# Tuning a minibinder against an MPN domain protein

The target was an MPN domain-containing protein from Sphingomonadales, possibly just one domain of it: MQVMLSSALHAQMLALAEVAHPHECCGLLFGDDGAIRRMQPVANVSDTPDRAFEIDPAALIAAERAMRQGGERLIGHYHSHPNGRAEPSPCDAASAAADGRLWLVIAGRAITGWRAQSAGALLGRFDPVDLVLAD

The starting design was a 93-residue minibinder: SDKYDNYMKKIYKLMKKAAALGPDSSQSKQLMQILGNGEDVVNRLMEKKKKGEENKEEDEEAEEKVELVIKVIETLLPQYKKLYEKEKALENQ

Computed backbone of the complex, before any changes:
Amino acid sequence: MQVMLSSALHAQMLALAEVAHPHECCGLLFGDDGAIRRMQPVANVSDTPDRAFEIDPAALIAAERAMRQGGERLIGHYHSHPNGRAEPSPCDAASAAADGRLWLVIAGRAITGWRAQSAGALLGRFDPVDLVLAD
Amino acid sequence: SDKYDNYMKKIYKLMKKAAALGPDSSQSKQLMQILGNGEDVVNRLMEKKKKGEENKEEDEEAEEKVELVIKVIETLLPQYKKLYEKEKALENQ
């Protein structure tokens, strides 16, 4: 259960989270089952962005349309936790569909990866993913 | 100092560009919040210098944070501009 991402994407995620503090940042991830190939930052439209995130639904709809038209596969999303916890929260678990998509959590200098599953090890929803830096 | 004045000039120029994405848009609001974080750091550096409270290591860390804010905004602006233009085109269909 390895998923690759470039050191450039890894560094970009850390930078976005740092400059957004104390707000959560978020964005979409594109690639395949084994690799994150591109990220698309999106605005966090949550009413409480210091402790929650909400991806703009227009961005999600646009990504789904582009995928159906032969574009990049939407494989998941990332968001940051300004409180420093590098795991999905109980709120994340309650909101997550068991769809096998990636959830990357950014906290401090850490990025952790998770797949949303129907019987995941964490909170009954998330299985850990081994994120591997590859240039 | 000239360095801190140059940071502020660049931040204000970027704020004008962010506002051009529709100042009430979620994209503009996010960019303005990040730029505000950078502005706050530069203001603290200017105030420390005015009070004679400079600290080389702390000031260098703060300067790196300001430069990171500017770099991140310069990366985000063209991406958010494309999204904004797409949304406007869809509204007119």

The site spanned a target helix bearing A15, L16, E18 and V19, and a nearby strand and loop running from Q40 to A43. The binder met this largely nonpolar surface with its second and third helices. All structures and binding outcomes here were predicted, with no affinity measurements behind them.

Each variant made swaps in the template, meaning the best binder so far.

Variant 1. Q27->E changed a helix 2 residue that grazed target A43 and D56, while Y80->F removed a hydroxyl from a helix 3 ring resting on target P41 and V42. Computed binding went up, and both swaps entered the template. F80 kept the ring's contacts, whereas E27 sat near the like-charged D56 and binder Q33 lost a hydrogen bond to target A20. A more nonpolar ring may have outweighed those costs.

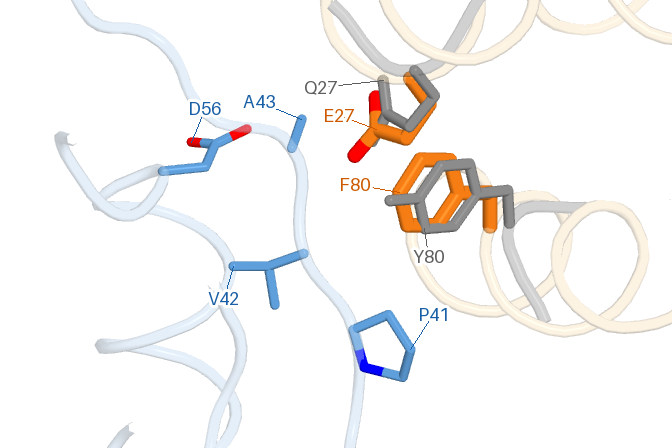
Y80->F and Q27->E, with old side chains gray, new ones orange, and target P41, V42, A43 and D56 blue. These views use one predicted model apiece and draw its polar contacts as dashes; a bond that most other predictions lack is treated as absent in the text.

Variant 2. I34->W in helix 2 and V72->Q in helix 3 replaced residues lying against target V19, with V72 also touching A15. The pair was predicted to weaken binding greatly. The binder could not be placed reliably, but bulky tryptophan or polar glutamine may have suited this nonpolar patch poorly.

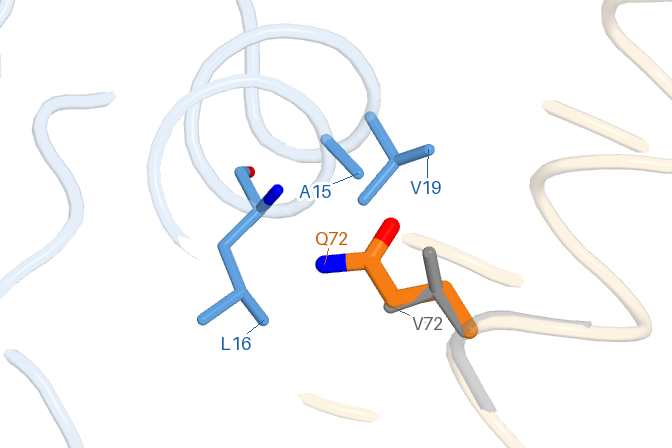
V72->Q, overlaid on the template's pose, near target A15, L16 and V19.

Variant 3. N37->Y replaced a helix 2 residue hydrogen-bonded to the target backbone at V19 and H21. Alongside it, V72->Y and L76->Y altered helix 3 contacts with target A15, V19, L16 and P41. Computed binding fell steeply. No dependable pose emerged; perhaps the interface lacked room for three rings.

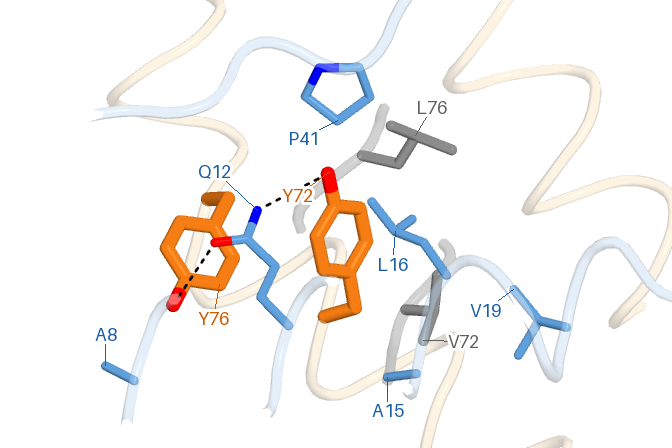
V72->Y and L76->Y beside target A15, L16, V19 and P41.

Variant 4. S26->A changed a helix 2 residue skimming target A43, V45 and D56. Late in helix 3, E87->D shortened an acid near target D56 and A58, and L90->F enlarged a residue grazing A58 and R65. These were expected to hurt badly. D87 formed a salt bridge with target R65 and F90 leaned on it, contacts that did not explain the drop.

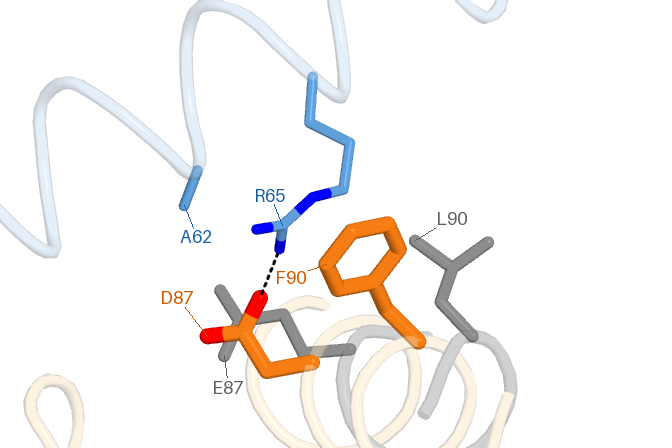
L90->F and E87->D near target A62 and R65, with the template overlaid on the new pose.

Variant 5. S28->A and E39->K altered helix 2 residues without lasting target contacts, and L90->E replaced the leucine brushing target A58 and R65. Computed binding went far down. E90 paired with R65, while the other two still had no steady partner, leaving the cause unclear.

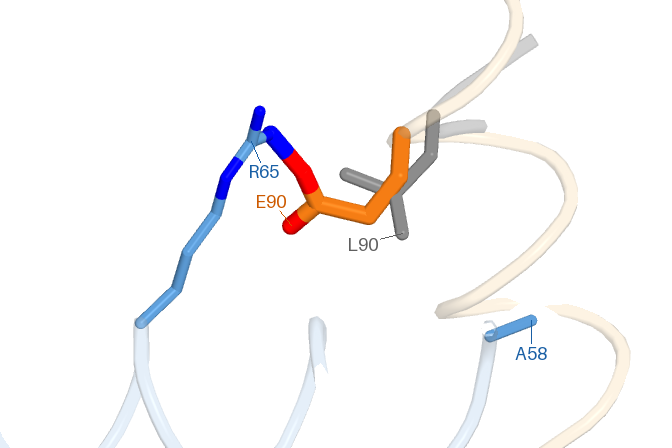
L90->E beside target A58 and R65.

Variant 6. In helix 3, L68->N replaced a leucine covering target A15, E18 and V19, and Q79->I changed a residue lightly touching target Q12, Q40 and P41. The combination was predicted to be very harmful. Its pose was uncertain, though losing leucine's nonpolar cover was a plausible cause.

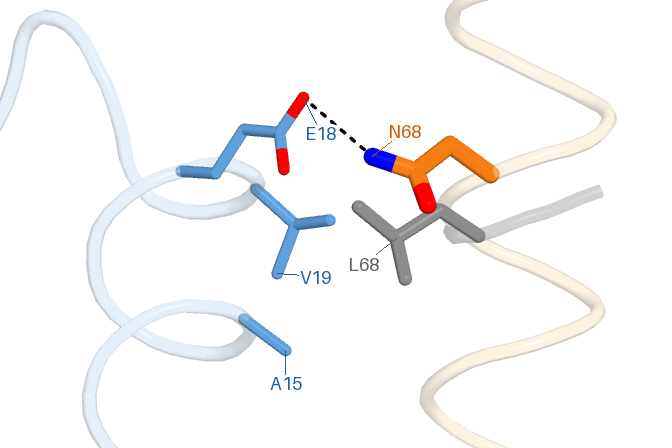
L68->N beside target A15, E18 and V19.

Variant 7. V72->Y enlarged the valine on target A15 and V19, while E87->I removed the acid near target D56 and A58. Predicted binding dropped sharply. Y72 reached target L16, V19 and P41, and I87 held no steady contact. As in variants 2 and 3, a larger residue at 72 may have crowded the interface, although it was never tested alone.

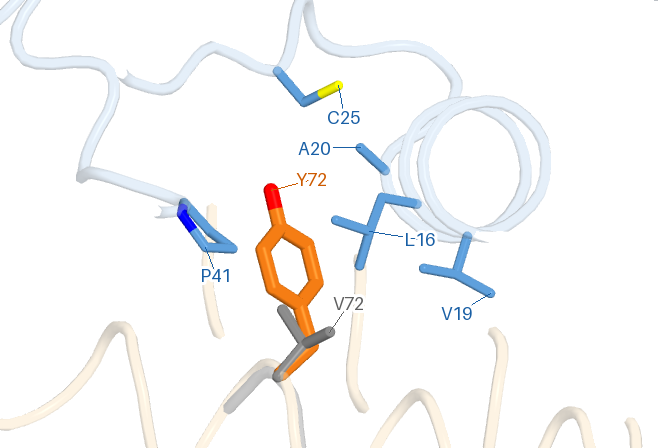
V72->Y near target L16, V19 and P41, with the template overlaid on the new pose.

Variant 8. F80->V removed the ring on target P41 and V42, and L83->Q replaced a helix 3 leucine against target A59. This was expected to hurt considerably. V80 lost steady contact and Q83 only grazed target R38 and Q40, suggesting that this stretch of helix had loosened.

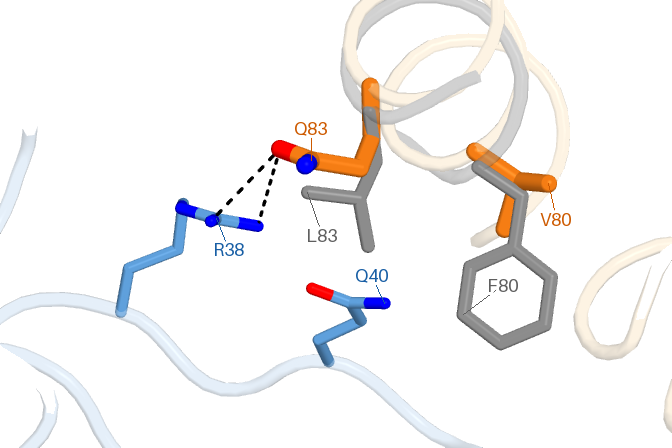
L83->Q and F80->V near target R38 and Q40, with the template overlaid on the new pose.

Variant 9. E27->G removed an acid near target D56, L76->F enlarged the residue on target L16 and P41, and L83->E charged the one on A59. Computed binding fell a long way. Yet F76 added target Q12 and M39 to its contacts, and E83 formed a salt bridge with target R38. The cost may have lain elsewhere, since glycine tends to destabilize helices.

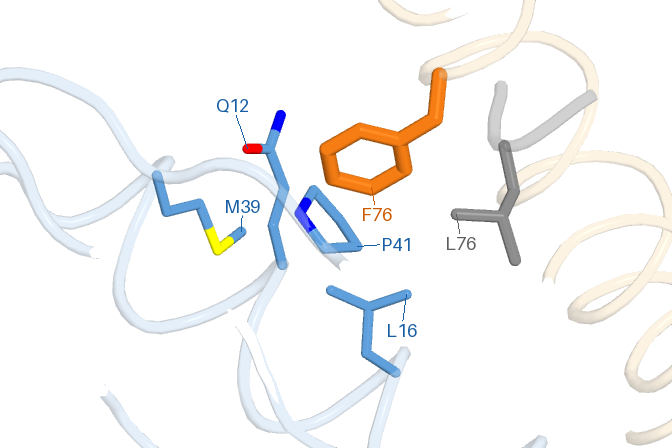
L76->F among target Q12, L16, M39 and P41.

Variant 10. I73->A and E74->M changed helix 3 neighbors with no stable target contacts. They were predicted to strengthen binding, and both were carried forward. Neither new residue engaged the target, so any benefit was presumably indirect, perhaps through how the helices settled together.

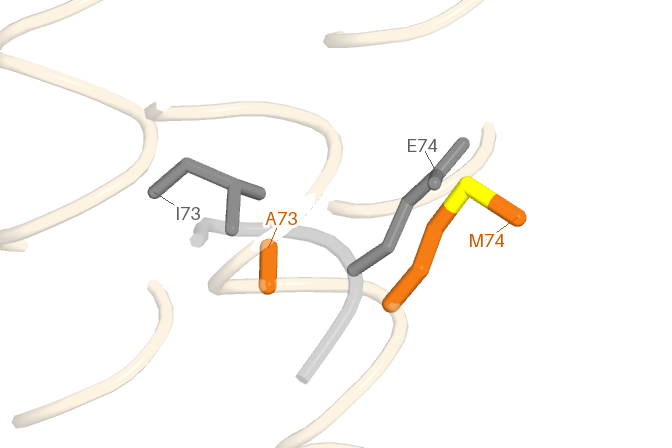
I73->A and E74->M, with no target residue close enough to draw.

Variant 11. Q33->I replaced a helix 2 glutamine that now touched target A43 and hydrogen-bonded to the N44 backbone, while F80->I removed the ring on target P41. The swaps were predicted to be strongly harmful. Neither isoleucine kept steady contact, and binder K29 lost its salt bridge to target D56, although other contacts formed. Isoleucine's side chain cannot hydrogen-bond, which probably mattered at 33.

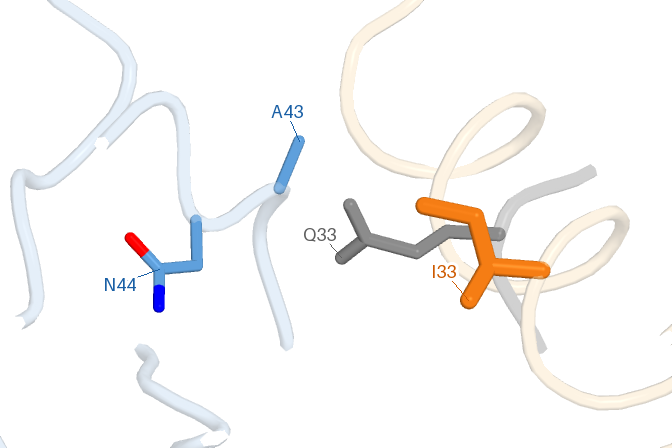
Q33->I beside target A43 and N44.

Variant 12. Q30->V changed a helix 2 residue lying across target P41, V42 and A43. It came with F80->Q and E87->K, at positions touching target P41 and A62, respectively. Computed binding rose, and all three joined the template. V30 kept the same partners, while Q80 and K87 only brushed theirs. Valine may have matched that nonpolar stretch better, and a ring at 80 appeared dispensable here.

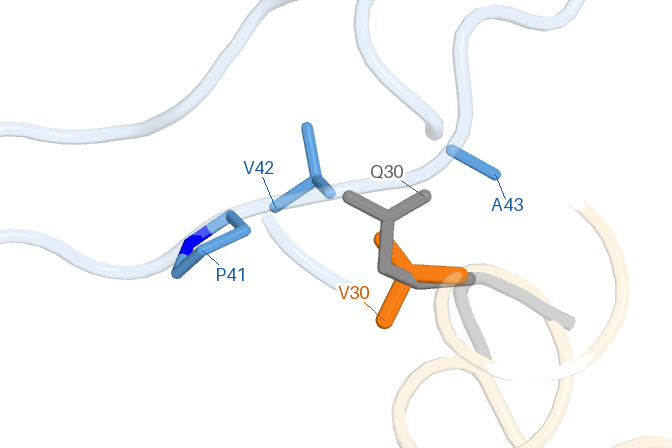
Q30->V against target P41, V42 and A43.

Variant 13. L83->F enlarged a leucine now resting on target Q40, and K87->L replaced the lysine grazing target A62. A large loss of binding was predicted. F83 stayed on Q40 and L87 settled against A62, but binder Q33 lost its packing on target A43, as did L68 on A15. The swaps may have shifted the whole binder.

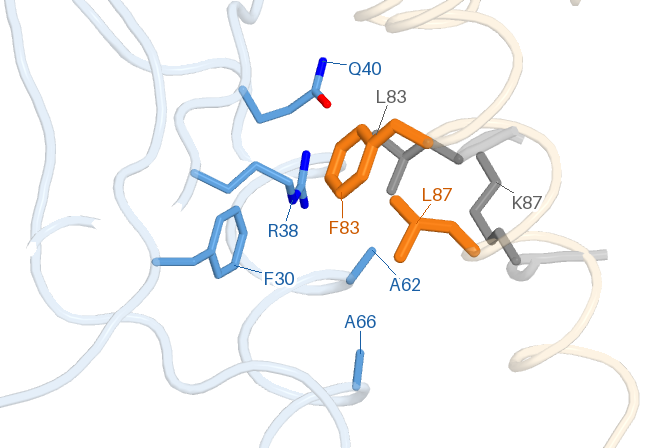
L83->F and K87->L near target R38, Q40, A62 and A66.

Variant 14. I34->A trimmed a residue just reaching target L16 and V19, while L68->S shrank the leucine over target A15, E18 and V19. Computed binding plunged. A34 had no steady partner, and S68 only skimmed E18 and V19. Binder V72 gained contact with that helix, but apparently could not make up for the missing nonpolar surface.

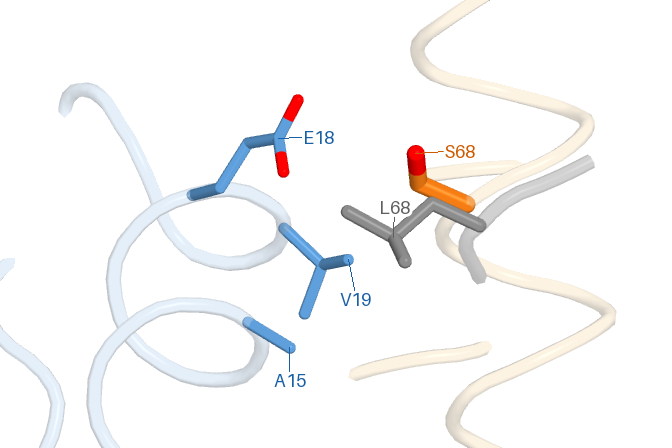
L68->S beside target A15, E18 and V19.

Variant 15. L83->K and K87->L exchanged the leucine on target Q40 and the lysine near target A62. The exchange was expected to hurt. K83 still lay against Q40 and L87 met A62, while binder S26 and K29 lost their packing on target A59 and A43. Together with variant 13, this cast suspicion on L87, though both also gave up L83.

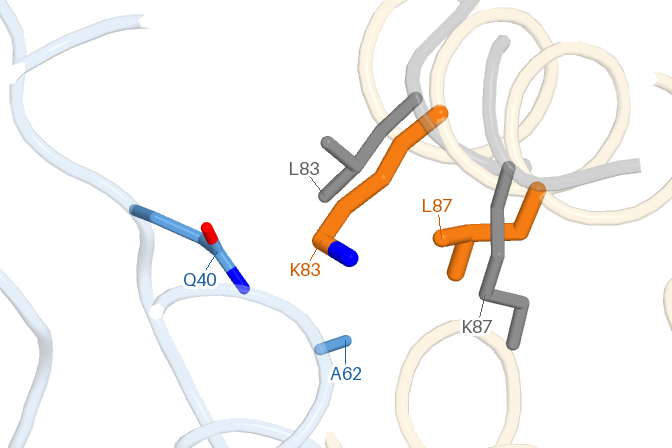
L83->K and K87->L beside target Q40 and A62.

Variant 16. V30->F enlarged the valine on target P41, V42 and A43, and L68->K charged the position over target A15, E18 and V19. Computed binding went down. Both kept their partners, with F30 also reaching target L16 and K68 forming a salt bridge to E18. Crowding, or the cost of partly burying a charge, may have outweighed those gains.

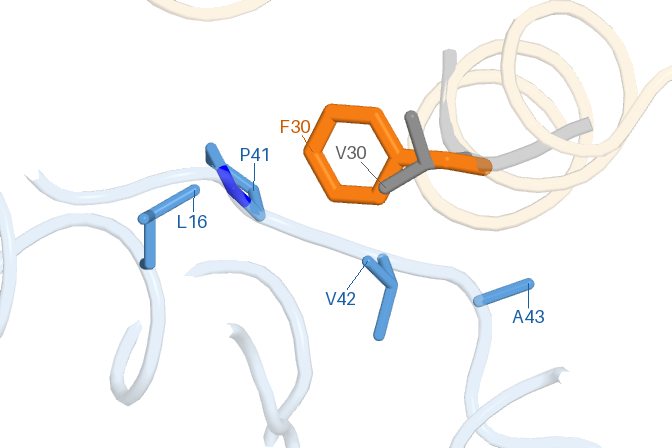
V30->F against target L16, P41, V42 and A43.

Variant 17. V30->I enlarged the same valine, Q33->S shortened the glutamine on target A43 and N44, and K65->F replaced a helix 3 lysine that touched target V19 and hydrogen-bonded to the H21 backbone. The trio was predicted to weaken binding severely. I30 kept its contacts and F65 stayed on V19, but both backbone hydrogen bonds vanished, a likely reason for the decline.

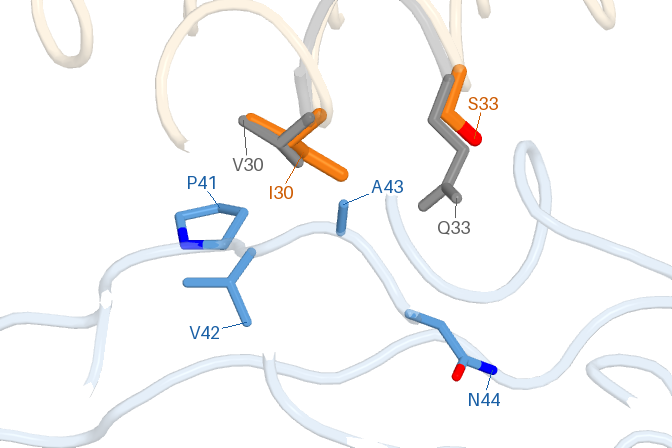
V30->I and Q33->S along target P41, V42, A43 and N44.

The best design was variant 12, with computed binding far above the start. It carried Q27->E, Q30->V, I73->A, E74->M, Y80->Q (by way of F) and E87->K.

Its sequence was: SDKYDNYMKKIYKLMKKAAALGPDSSESKVLMQILGNGEDVVNRLMEKKKKGEENKEEDEEAEEKVELVIKVAMTLLPQQKKLYEKKKALENQ

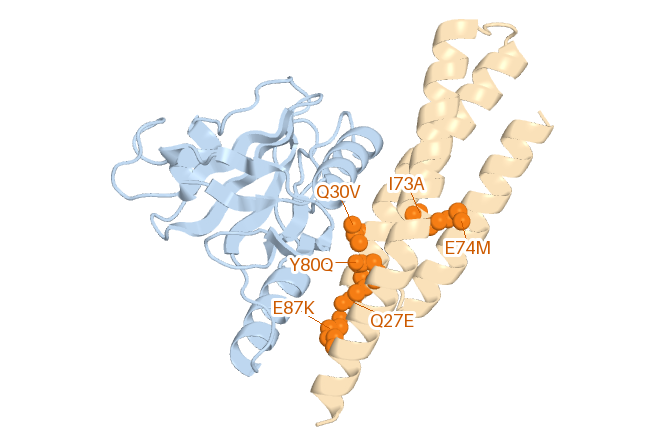
The final complex, with the target pale blue, the binder pale orange, and side chains that differ from the start as orange spheres.

The predictions favored modest aliphatic side chains on the target's nonpolar patches. Binder L68 and V69 covered the helix around target V19, V30 lay across target P41 to A43, L76 met P41, and L83 rested on Q40. Around them, the favored design used polar side chains: binder Q33, N37 and K65 hydrogen-bonded to the target backbone at N44, V19 and H21, respectively, and binder K29 paired with target D56.

Because swaps always came in groups, lessons about single positions remained inferences. Within that limit, the predictions favored keeping leucine at binder positions 68 and 83 and glutamine at 33, and avoiding aromatic rings at 30, 72 and 76. They gave little reason to chase salt bridges to target E18, R38 or R65, since every variant that gained one had weaker computed binding.